# Nanobody mutations at the interface with a gamma-glutamylcyclotransferase AIG2-like domain-containing protein

The target was a gamma-glutamylcyclotransferase AIG2-like domain-containing protein.

Target sequence: MPIYAAYGSNMSPDQMTERAPHSPMSGTGWLRGWRLTFAGADIGWEGSLATVTEDRDDPEAKVFVVLYDVPDEDEATLDRWEGSELGIHRKIRARVDTTDGPVLAWLYVMDAYEGGLPSARYLGVMADAAESAGAPAEYVQDIRLREARNVGPGPGPVDS

Starting nanobody, numbered sequentially rather than by an antibody scheme: QVQLVESGGGLVQAGGSLRLSCAASGSISGYNVMGWYRQAPGKQRDFLAVISTGGGTLYADSVKGRFTISRDNAKNTAYLQMNSLKVEDTAVYYCAAGQLGGPADPYWGQGTQVTVSS

Predicted starting complex, target first:
């Protein structure tokens, strides 16, 4: 069963159940040597979207991930939600460190340059999802305190 | 049912410019991105650029600096301005409209031929 590593809003079990109902959570872990960042300013979501990038200069860099066992049918559905057919995200494979040893997982990365600011709403969704999945409090707080884009009047689109 | 109609293709000399248009026939409510792609003979379809309703853009490295995507939301139309064209840009160019952050399949146009002569 292919293992999917979620670092954004799909860390939320409610959202993941909606998008990929046959993909149970199989654990959590750390993508070491990578950092959580944002890219694709204004492509959607009132601001930049979450992605990850390698950070060769910081040996402490890591990204918290939730792991899911994803069957082929649910992978196709996730690809539609993430816009992979449209070239917005691409899939890579990486090792995730877990308490039971490293596992090979796939994850979405944005095919775009790093930059721009996420919305405060998006950061809150990510932070709440990480917290509910058991991420350390310092990691959750770091997400909540990241600089956010000033959004105009009225509500913008929600995470899917 | 939405149809996407590409136009503006044709024959152009290397170094020249061409502007493609993609008009949606019908409501594209909920389709928050439009994009341009191309397929040369014997190759897979390549991503070129995508633009959101809010004006955010992404470009493939191969065309950044030469191609510019834009859109007119009132006309439900996306444009691809192609400058400094090379023979290697010869392909059928496709438009798509998609739903980022939703389950809907994209709509695809039938394509327009661009041929760059030396």
């Amino acid at each position: 069963m292919p293992i999917y590593a979620a670092y954004g809003s799909n860390m939320s079990p409610d959202q993941m159940t909606e998008r990929a109902p046959h993909s149970p959570m199989s654990g959590t872990g750390w993508l070491r040597g990578w950092r959580l960042t944002f890219a694709g300013a204004d492509i959607g979501w009132e601001g930049s979207l979450a992605t990850v990038t390698e950070d060769r200069d910081d040996p402490e860099a890591k990204v918290f991930v939730v792991l899911y066992d994803v069957p082929d049918e649910d992978e196709a559905t996730l690809d539609r939600w993430e816009g992979s057919e449209l070239g917005i995200h691409r899939k890579i494979r990486a090792r995730v460190d877990t308490t039971d040893g490293p596992v090979l997982a796939w994850l979405y990365v944005m095919d775009a340059y790093e930059g721009g600011l996420p919305s405060a709403r998006y950061l809150g969704v990510m932070a709440d999802a990480a917290e509910s999945a058991g991420a350390p409090a310092e990691y959750v707080q770091d997400i909540r305190l990241r600089e956010a884009r000033n959004v105009g009047p009225g509500p913008g689109p929600v995470d899917s | 049912q939405v149809q996407l109609v590409e136009s503006g293709g044709g024959l152009v000399q290397a170094g020249g410019s061409l502007r493609l248009s993609c008009a949606a026939s019908g409501s594209i409510s909920g389709y928050n991105v439009m994009g341009w792609y191309r397929q040369a003979p014997g190759k897979q379809r390549d991503f070129l650029a995508v633009i959101s309703t809010g004006g955010g853009t992404l470009y493939a490295d191969s065309v950044k600096g030469r191609f510019t995507i834009s859109r007119d939301n009132a006309k439900n139309t996306a444009y691809l301005q192609m400058n400094s064209l090379k023979v290697e840009d010869t392909a059928v160019y496709y438009c798509a409209a998609g739903q980022l952050g939703g389950p809907a399949d994209p709509y695809w146009g039938q394509g327009t031929q661009v041929t760059v002569s030396s």

All structures and effects on binding were predicted by computer, and none was measured.

## I to M at position 51

The first design changed I to M at position 51 in CDR2, where the isoleucine had no consistent target contact. Computed binding was essentially unchanged, and the starting nanobody remained the current lead. M51 only grazed target I43. Binder V50, L58 and D61 gained contacts with target I43, M110 and Y113, respectively, while binder V33 lost target I88, apparently for no net benefit.

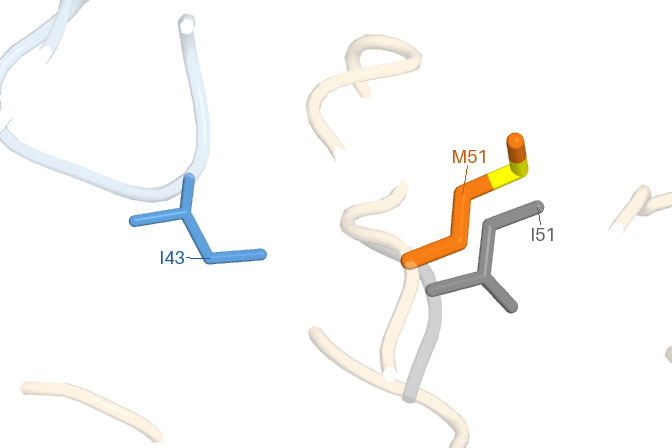
I to M at position 51 beside target I43, with the old side chain gray, the new one orange and the target blue. Throughout, dashed lines are the polar contacts of just the one model drawn; a bond that most other predictions lack is treated as absent in the text.

## L to F at positions 58 and 100, P to F at position 103

Phenylalanine replaced CDR2 residue L58, which touched target I88 and A112, and CDR3 residues L100 and P103. L100 lay against target I43 and I88, while P103 rested on target W81 and hydrogen-bonded through its backbone to target R80. This design was predicted to bind better and became the current lead.

F58 added target I43, M110 and D111, and F100 added target G44, L49, E82 and H89. F103 lost the hydrogen bond but met target R19, T77 and W81, and binder G102 gained a backbone hydrogen bond to W81. The larger rings probably covered the hydrophobic surface around target I43 and I88 more fully, although no single mutation could be credited.

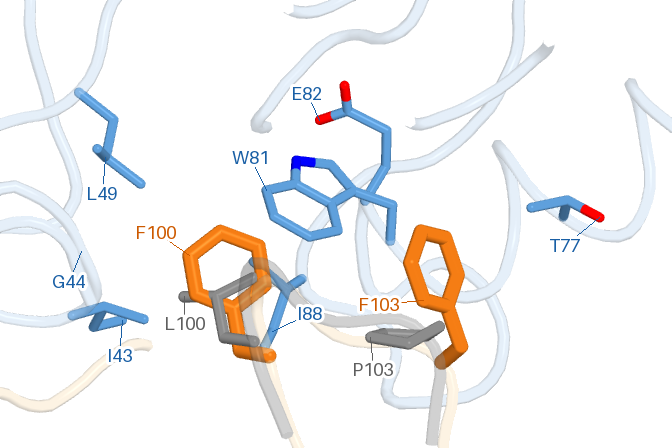
L to F at position 100 and P to F at position 103, with target I43, L49, T77, W81 and I88.

## F to N at position 58, G to T at position 101, P to V at position 106

Before these mutations, binder F58 covered target I43, I88 and M110 through A112. In CDR3, G101 shared a backbone hydrogen bond with target W81, and P106 touched target E85 and L86. Computed binding went down sharply, and the current lead was kept. The complex could not be modelled reliably, so lost aromatic packing and an altered CDR3 shape were only possible explanations.

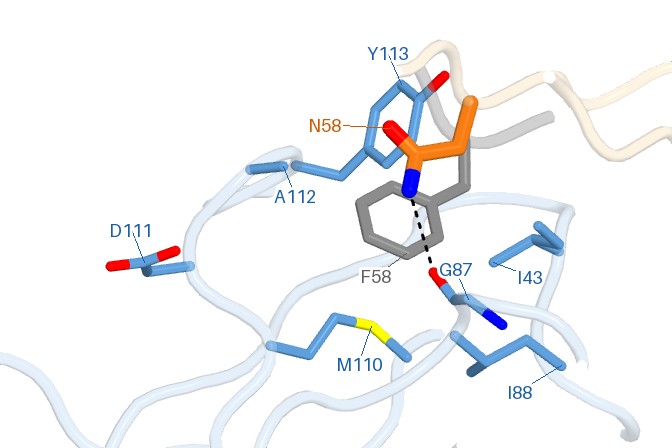
F to N at position 58, with target I43, I88, M110 and A112.

## G to P at position 101

This design changed only binder G101, the backbone partner of target W81, to proline. It was predicted to bind far worse and was set aside. No dependable binding geometry emerged. Proline lacks an amide hydrogen and restricts the backbone, which may have been incompatible with this particular CDR3 sequence.

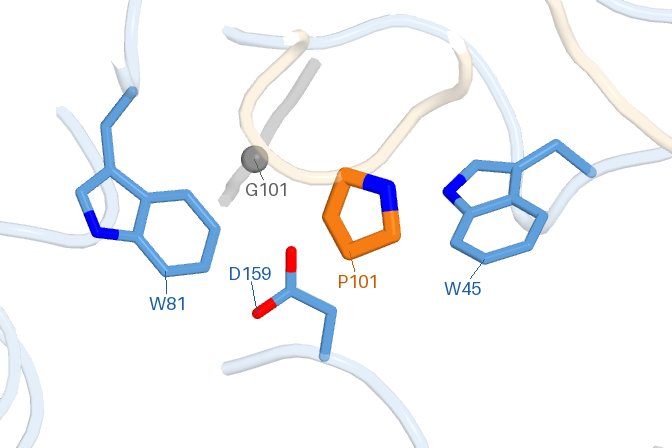
G to P at position 101, with target W45, W81 and D159.

## G to L at position 102

Leucine replaced binder G102, whose backbone also hydrogen-bonded to that of target W81. Computed binding fell steeply, leaving the current lead in place. The nanobody's placement became uncertain. The loop may have needed glycine's small size or unusual backbone angles to approach the target here.

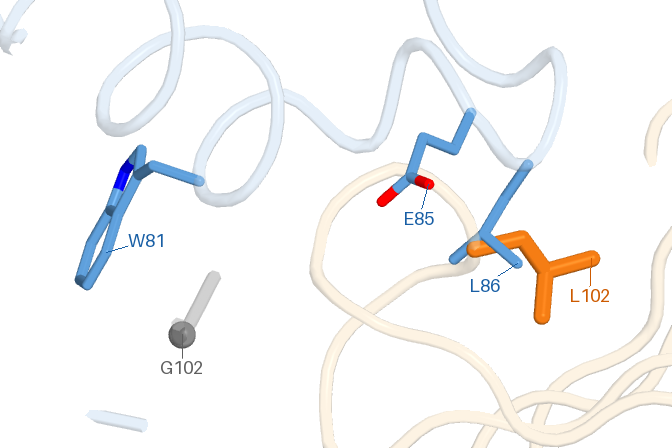
G to L at position 102, overlaid on the earlier design's pose, with target W81, E85 and L86.

## G to I at position 98, Q to D at position 99, G to W at position 101

Of the CDR3 residues mutated here, G98 brushed target L86, Q99 brushed target R80 and L86, and G101 hydrogen-bonded to target W81. The design was predicted to bind much worse and was not retained. It gave no trustworthy complex. Bulky replacements for two glycines could have distorted the loop, but the added negative charge might also have contributed.

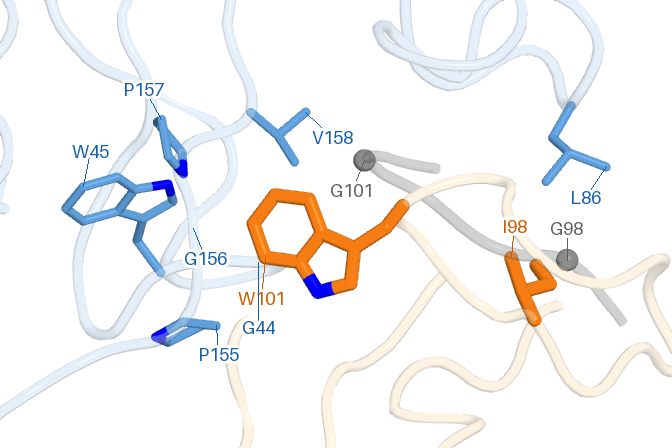
G to W at position 101 and G to I at position 98, with target G44, W45, L86 and P155 through V158.

## F to L at positions 58 and 100, F to G at position 103

Binder F58 and F100, which spread around target I43 and I88, reverted to leucine, and F103, which met target R19, T77 and W81, became glycine. Computed binding went down, so the phenylalanines stayed. L58 kept only target I88 and A112, L100 kept target I43, L49 and I88, and G103 merely skimmed target R80 and W81. The smaller residues probably buried less surface.

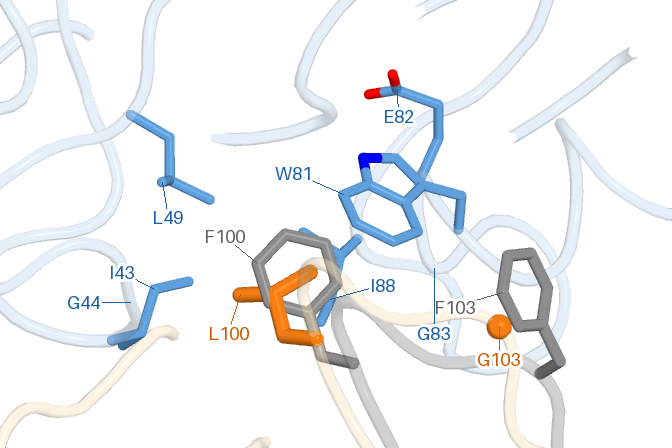
F to L at position 100 and F to G at position 103, with target I43, L49, W81 and I88.

## G to R at position 98, F to Y at position 100, F to T at position 103

These mutations replaced binder G98, lightly touching target L86, F100, seated around target I43 and I88, and F103, against target R19, T77 and W81. A large drop in computed binding followed, and the current lead stood. With no reliable structure, the cause was unresolved. Arginine may have crowded the loop, or the tyrosine hydroxyl may have been costly to bury.

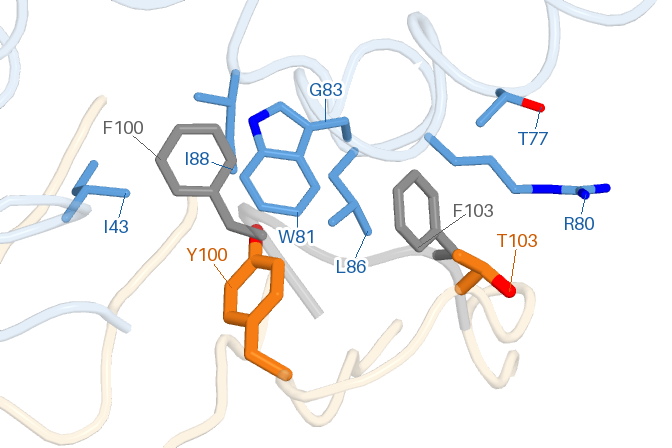
F to Y at position 100 and F to T at position 103, overlaid on the earlier design's pose, with target I43, T77, W81 and I88.

## V to I at position 33

In CDR1, V33 contacted target I88 and was mutated to isoleucine. The design was predicted to bind about as well as the current lead, which was kept. I33 reached target L86 as well as I88, so the extra carbon seemed to fit while contributing little.

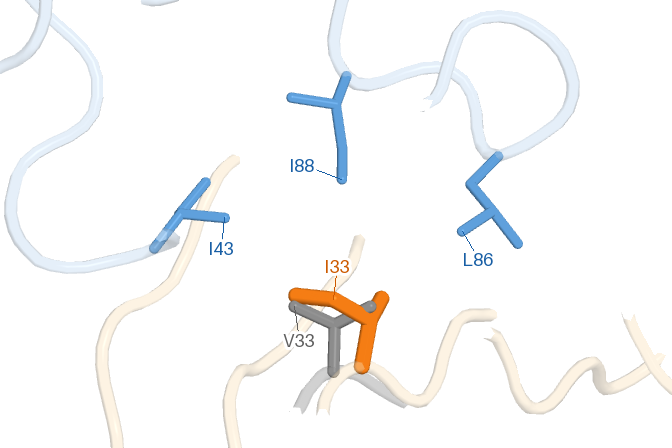
V to I at position 33, with target I43, L86 and I88.

## G to K at position 56, G to M at position 102, F to L at position 103

Before mutation, CDR2 residue G56 grazed target A41 and D42, binder G102 hydrogen-bonded to target W81, and binder F103 touched target R19, T77 and W81. Computed binding went far down, and none of the mutations was carried forward. No convincing complex was obtained. Losing G102 was a plausible cause, given the earlier result with leucine there, but its effect was not isolated.

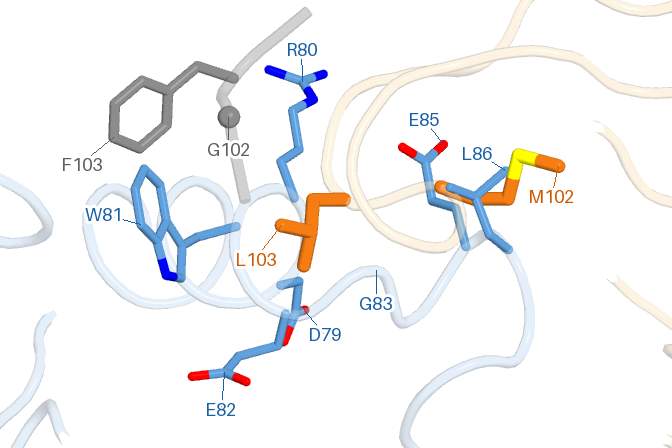
F to L at position 103 and G to M at position 102, overlaid on the earlier design's pose, with target R80, W81, E85 and L86.

## G to S at position 54, G to P at position 101, F to P at position 103

Serine replaced CDR2 residue G54, which had no stable target contact. Prolines replaced binder G101, hydrogen-bonded to target W81, and F103, against target R19, T77 and W81. Computed binding went up, making this design the current lead.

S54 lightly touched target D42, and P101 traded the hydrogen bond for packing against target G44 and W81. P103 rested on W81 and restored the backbone hydrogen bond to target R80, while binder F100 gained target G83. Because P101 alone had been strongly unfavorable, its effect evidently depended on the accompanying mutations. The two prolines may have stabilized a suitable loop shape together, although a role for S54 could not be excluded.

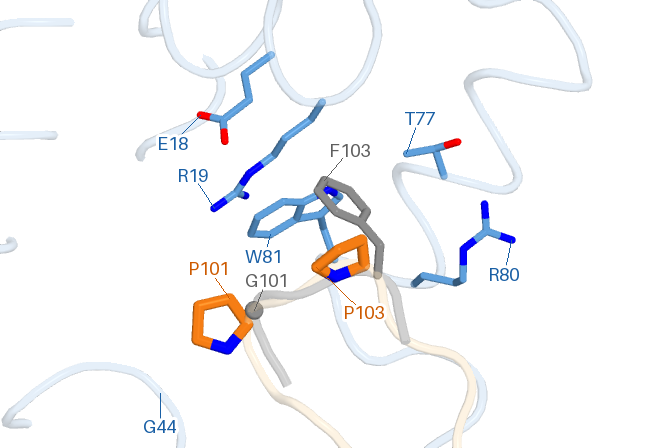
F to P at position 103 and G to P at position 101, with target R19, G44, R80 and W81.

## V to I at position 50, S to D at position 54, F to L at position 100

In CDR2, V50 had marginal contact with target I43, L86 and I88, as did S54 with target D42. Binder F100 engaged target I43, G44, L49, W81 through G83, I88 and H89. With all three mutated, the nanobody was predicted to bind far worse, and the current lead was retained.

I50 and L100 each packed against only target I43 and I88, D54 made no steady contact, and binder W108 lost target E85. Removing the ring probably left its site underfilled, and repulsion between binder D54 and target D42 may have added to the loss.

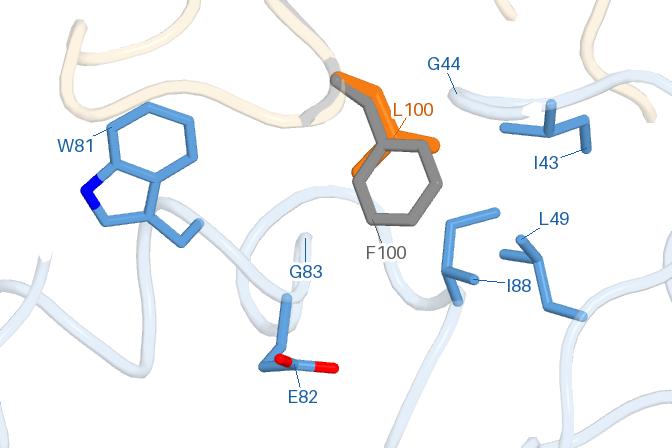
F to L at position 100, with target I43, G44, L49, W81 and I88.

## T to H at position 57

Histidine replaced CDR2 residue T57, which skimmed target A41 and I43. This design was predicted to bind better and took over as the current lead. H57 made the same faint contacts, while binder V50 settled against target I88 and binder F58 lost target D111. These shifts did not clearly explain the gain.

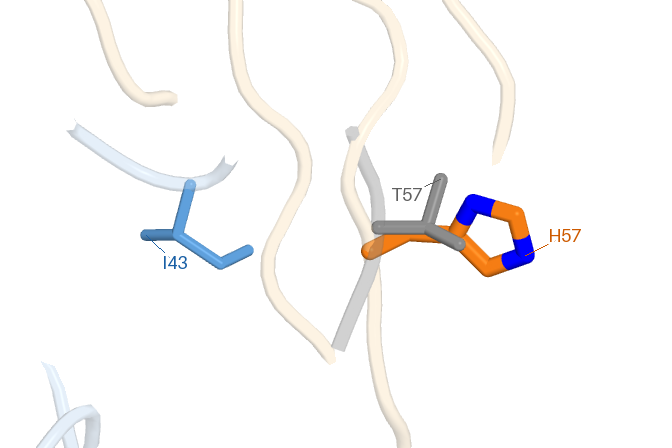
T to H at position 57, with target I43.

## S to G at position 54, F to V at position 58, D to S at position 105

These mutations replaced binder S54, grazing target D42, F58, covering target I43, I88, M110 and A112, and CDR3 residue D105, close to the similarly charged target E85. Computed binding went down, and the design was dropped. G54 lost steady contact, S105 brushed target R80, and V58 met target G40, I43 and A112 but not I88 or M110. Lost aromatic packing may have outweighed any relief of charge repulsion.

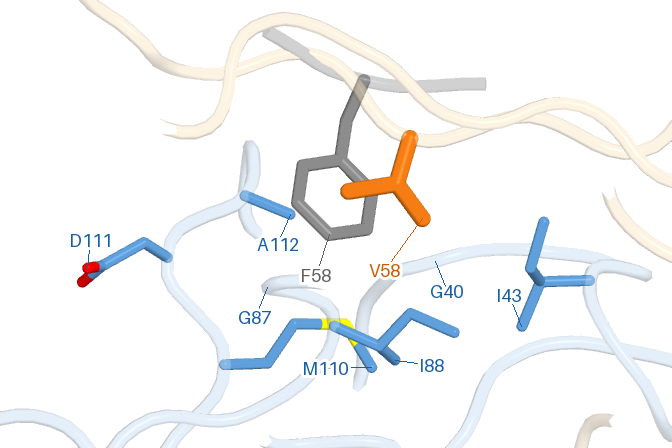
F to V at position 58, with target G40, I43, I88, M110 and A112.

## F to L at positions 58 and 100, P to G at position 101

Binder F58 and F100, both bearing on target I43 and I88, and P101, against target G44 and W81, returned to their starting identities. The result was predicted to bind much worse, so the current lead held. L58 lost target I43, and L100 kept only target I43 and I88. Binder G101 and S54 hydrogen-bonded to the backbones of target W81 and D42, respectively, but this apparently did not offset the reduced packing and looser loop.

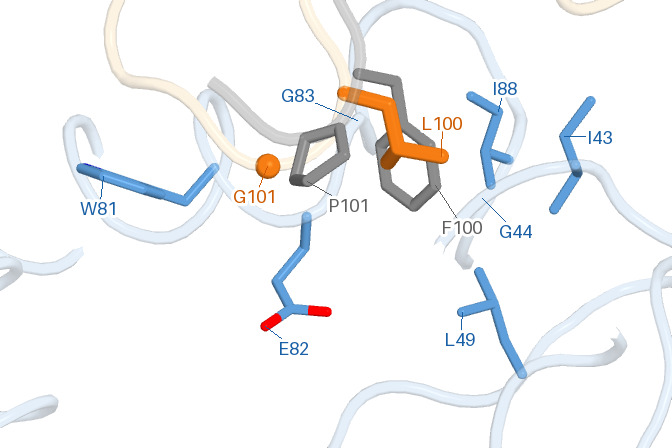
F to L at position 100 and P to G at position 101, with target I43, G44, W81 and I88.

## The best design and the target's preferences

The best design carried G to S at position 54, T to H at position 57, L to F at positions 58 and 100, and G to P at position 101. It was predicted to bind far better than the starting nanobody, with a confidently modelled interface.

Final sequence: QVQLVESGGGLVQAGGSLRLSCAASGSISGYNVMGWYRQAPGKQRDFLAVISTSGGHFYADSVKGRFTISRDNAKNTAYLQMNSLKVEDTAVYYCAAGQFPGPADPYWGQGTQVTVSS

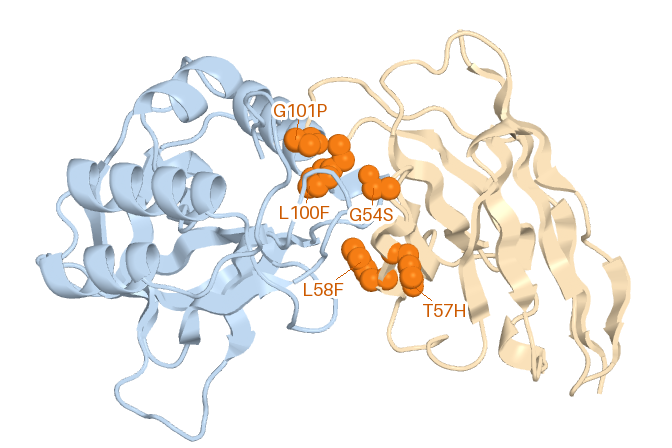
The whole final complex, with the target pale blue, the binder pale orange and side chains differing from the start as orange spheres.

The predictions favored phenylalanine at binder positions 58 and 100, covering the target's hydrophobic loop residues I43 and I88. They also favored a P101, G102, P103 segment in CDR3, offering compact packing and backbone hydrogen bonds to the target's helical R80 and W81. Binder H57 helped for unclear reasons, and S54 was never tested alone. Supporting contacts came from binder Y37 and S52, hydrogen-bonded to the backbones of target L86 and D42, and from binder F47, V50, P106 and W108 along target E85 through I88.

The predictions disfavored designs with smaller residues at binder positions 58 or 100, or bulky ones at 98, although these always came with other mutations. They also argued against giving binder position 102 a large side chain, and against introducing P101 alone into a loop carrying F103.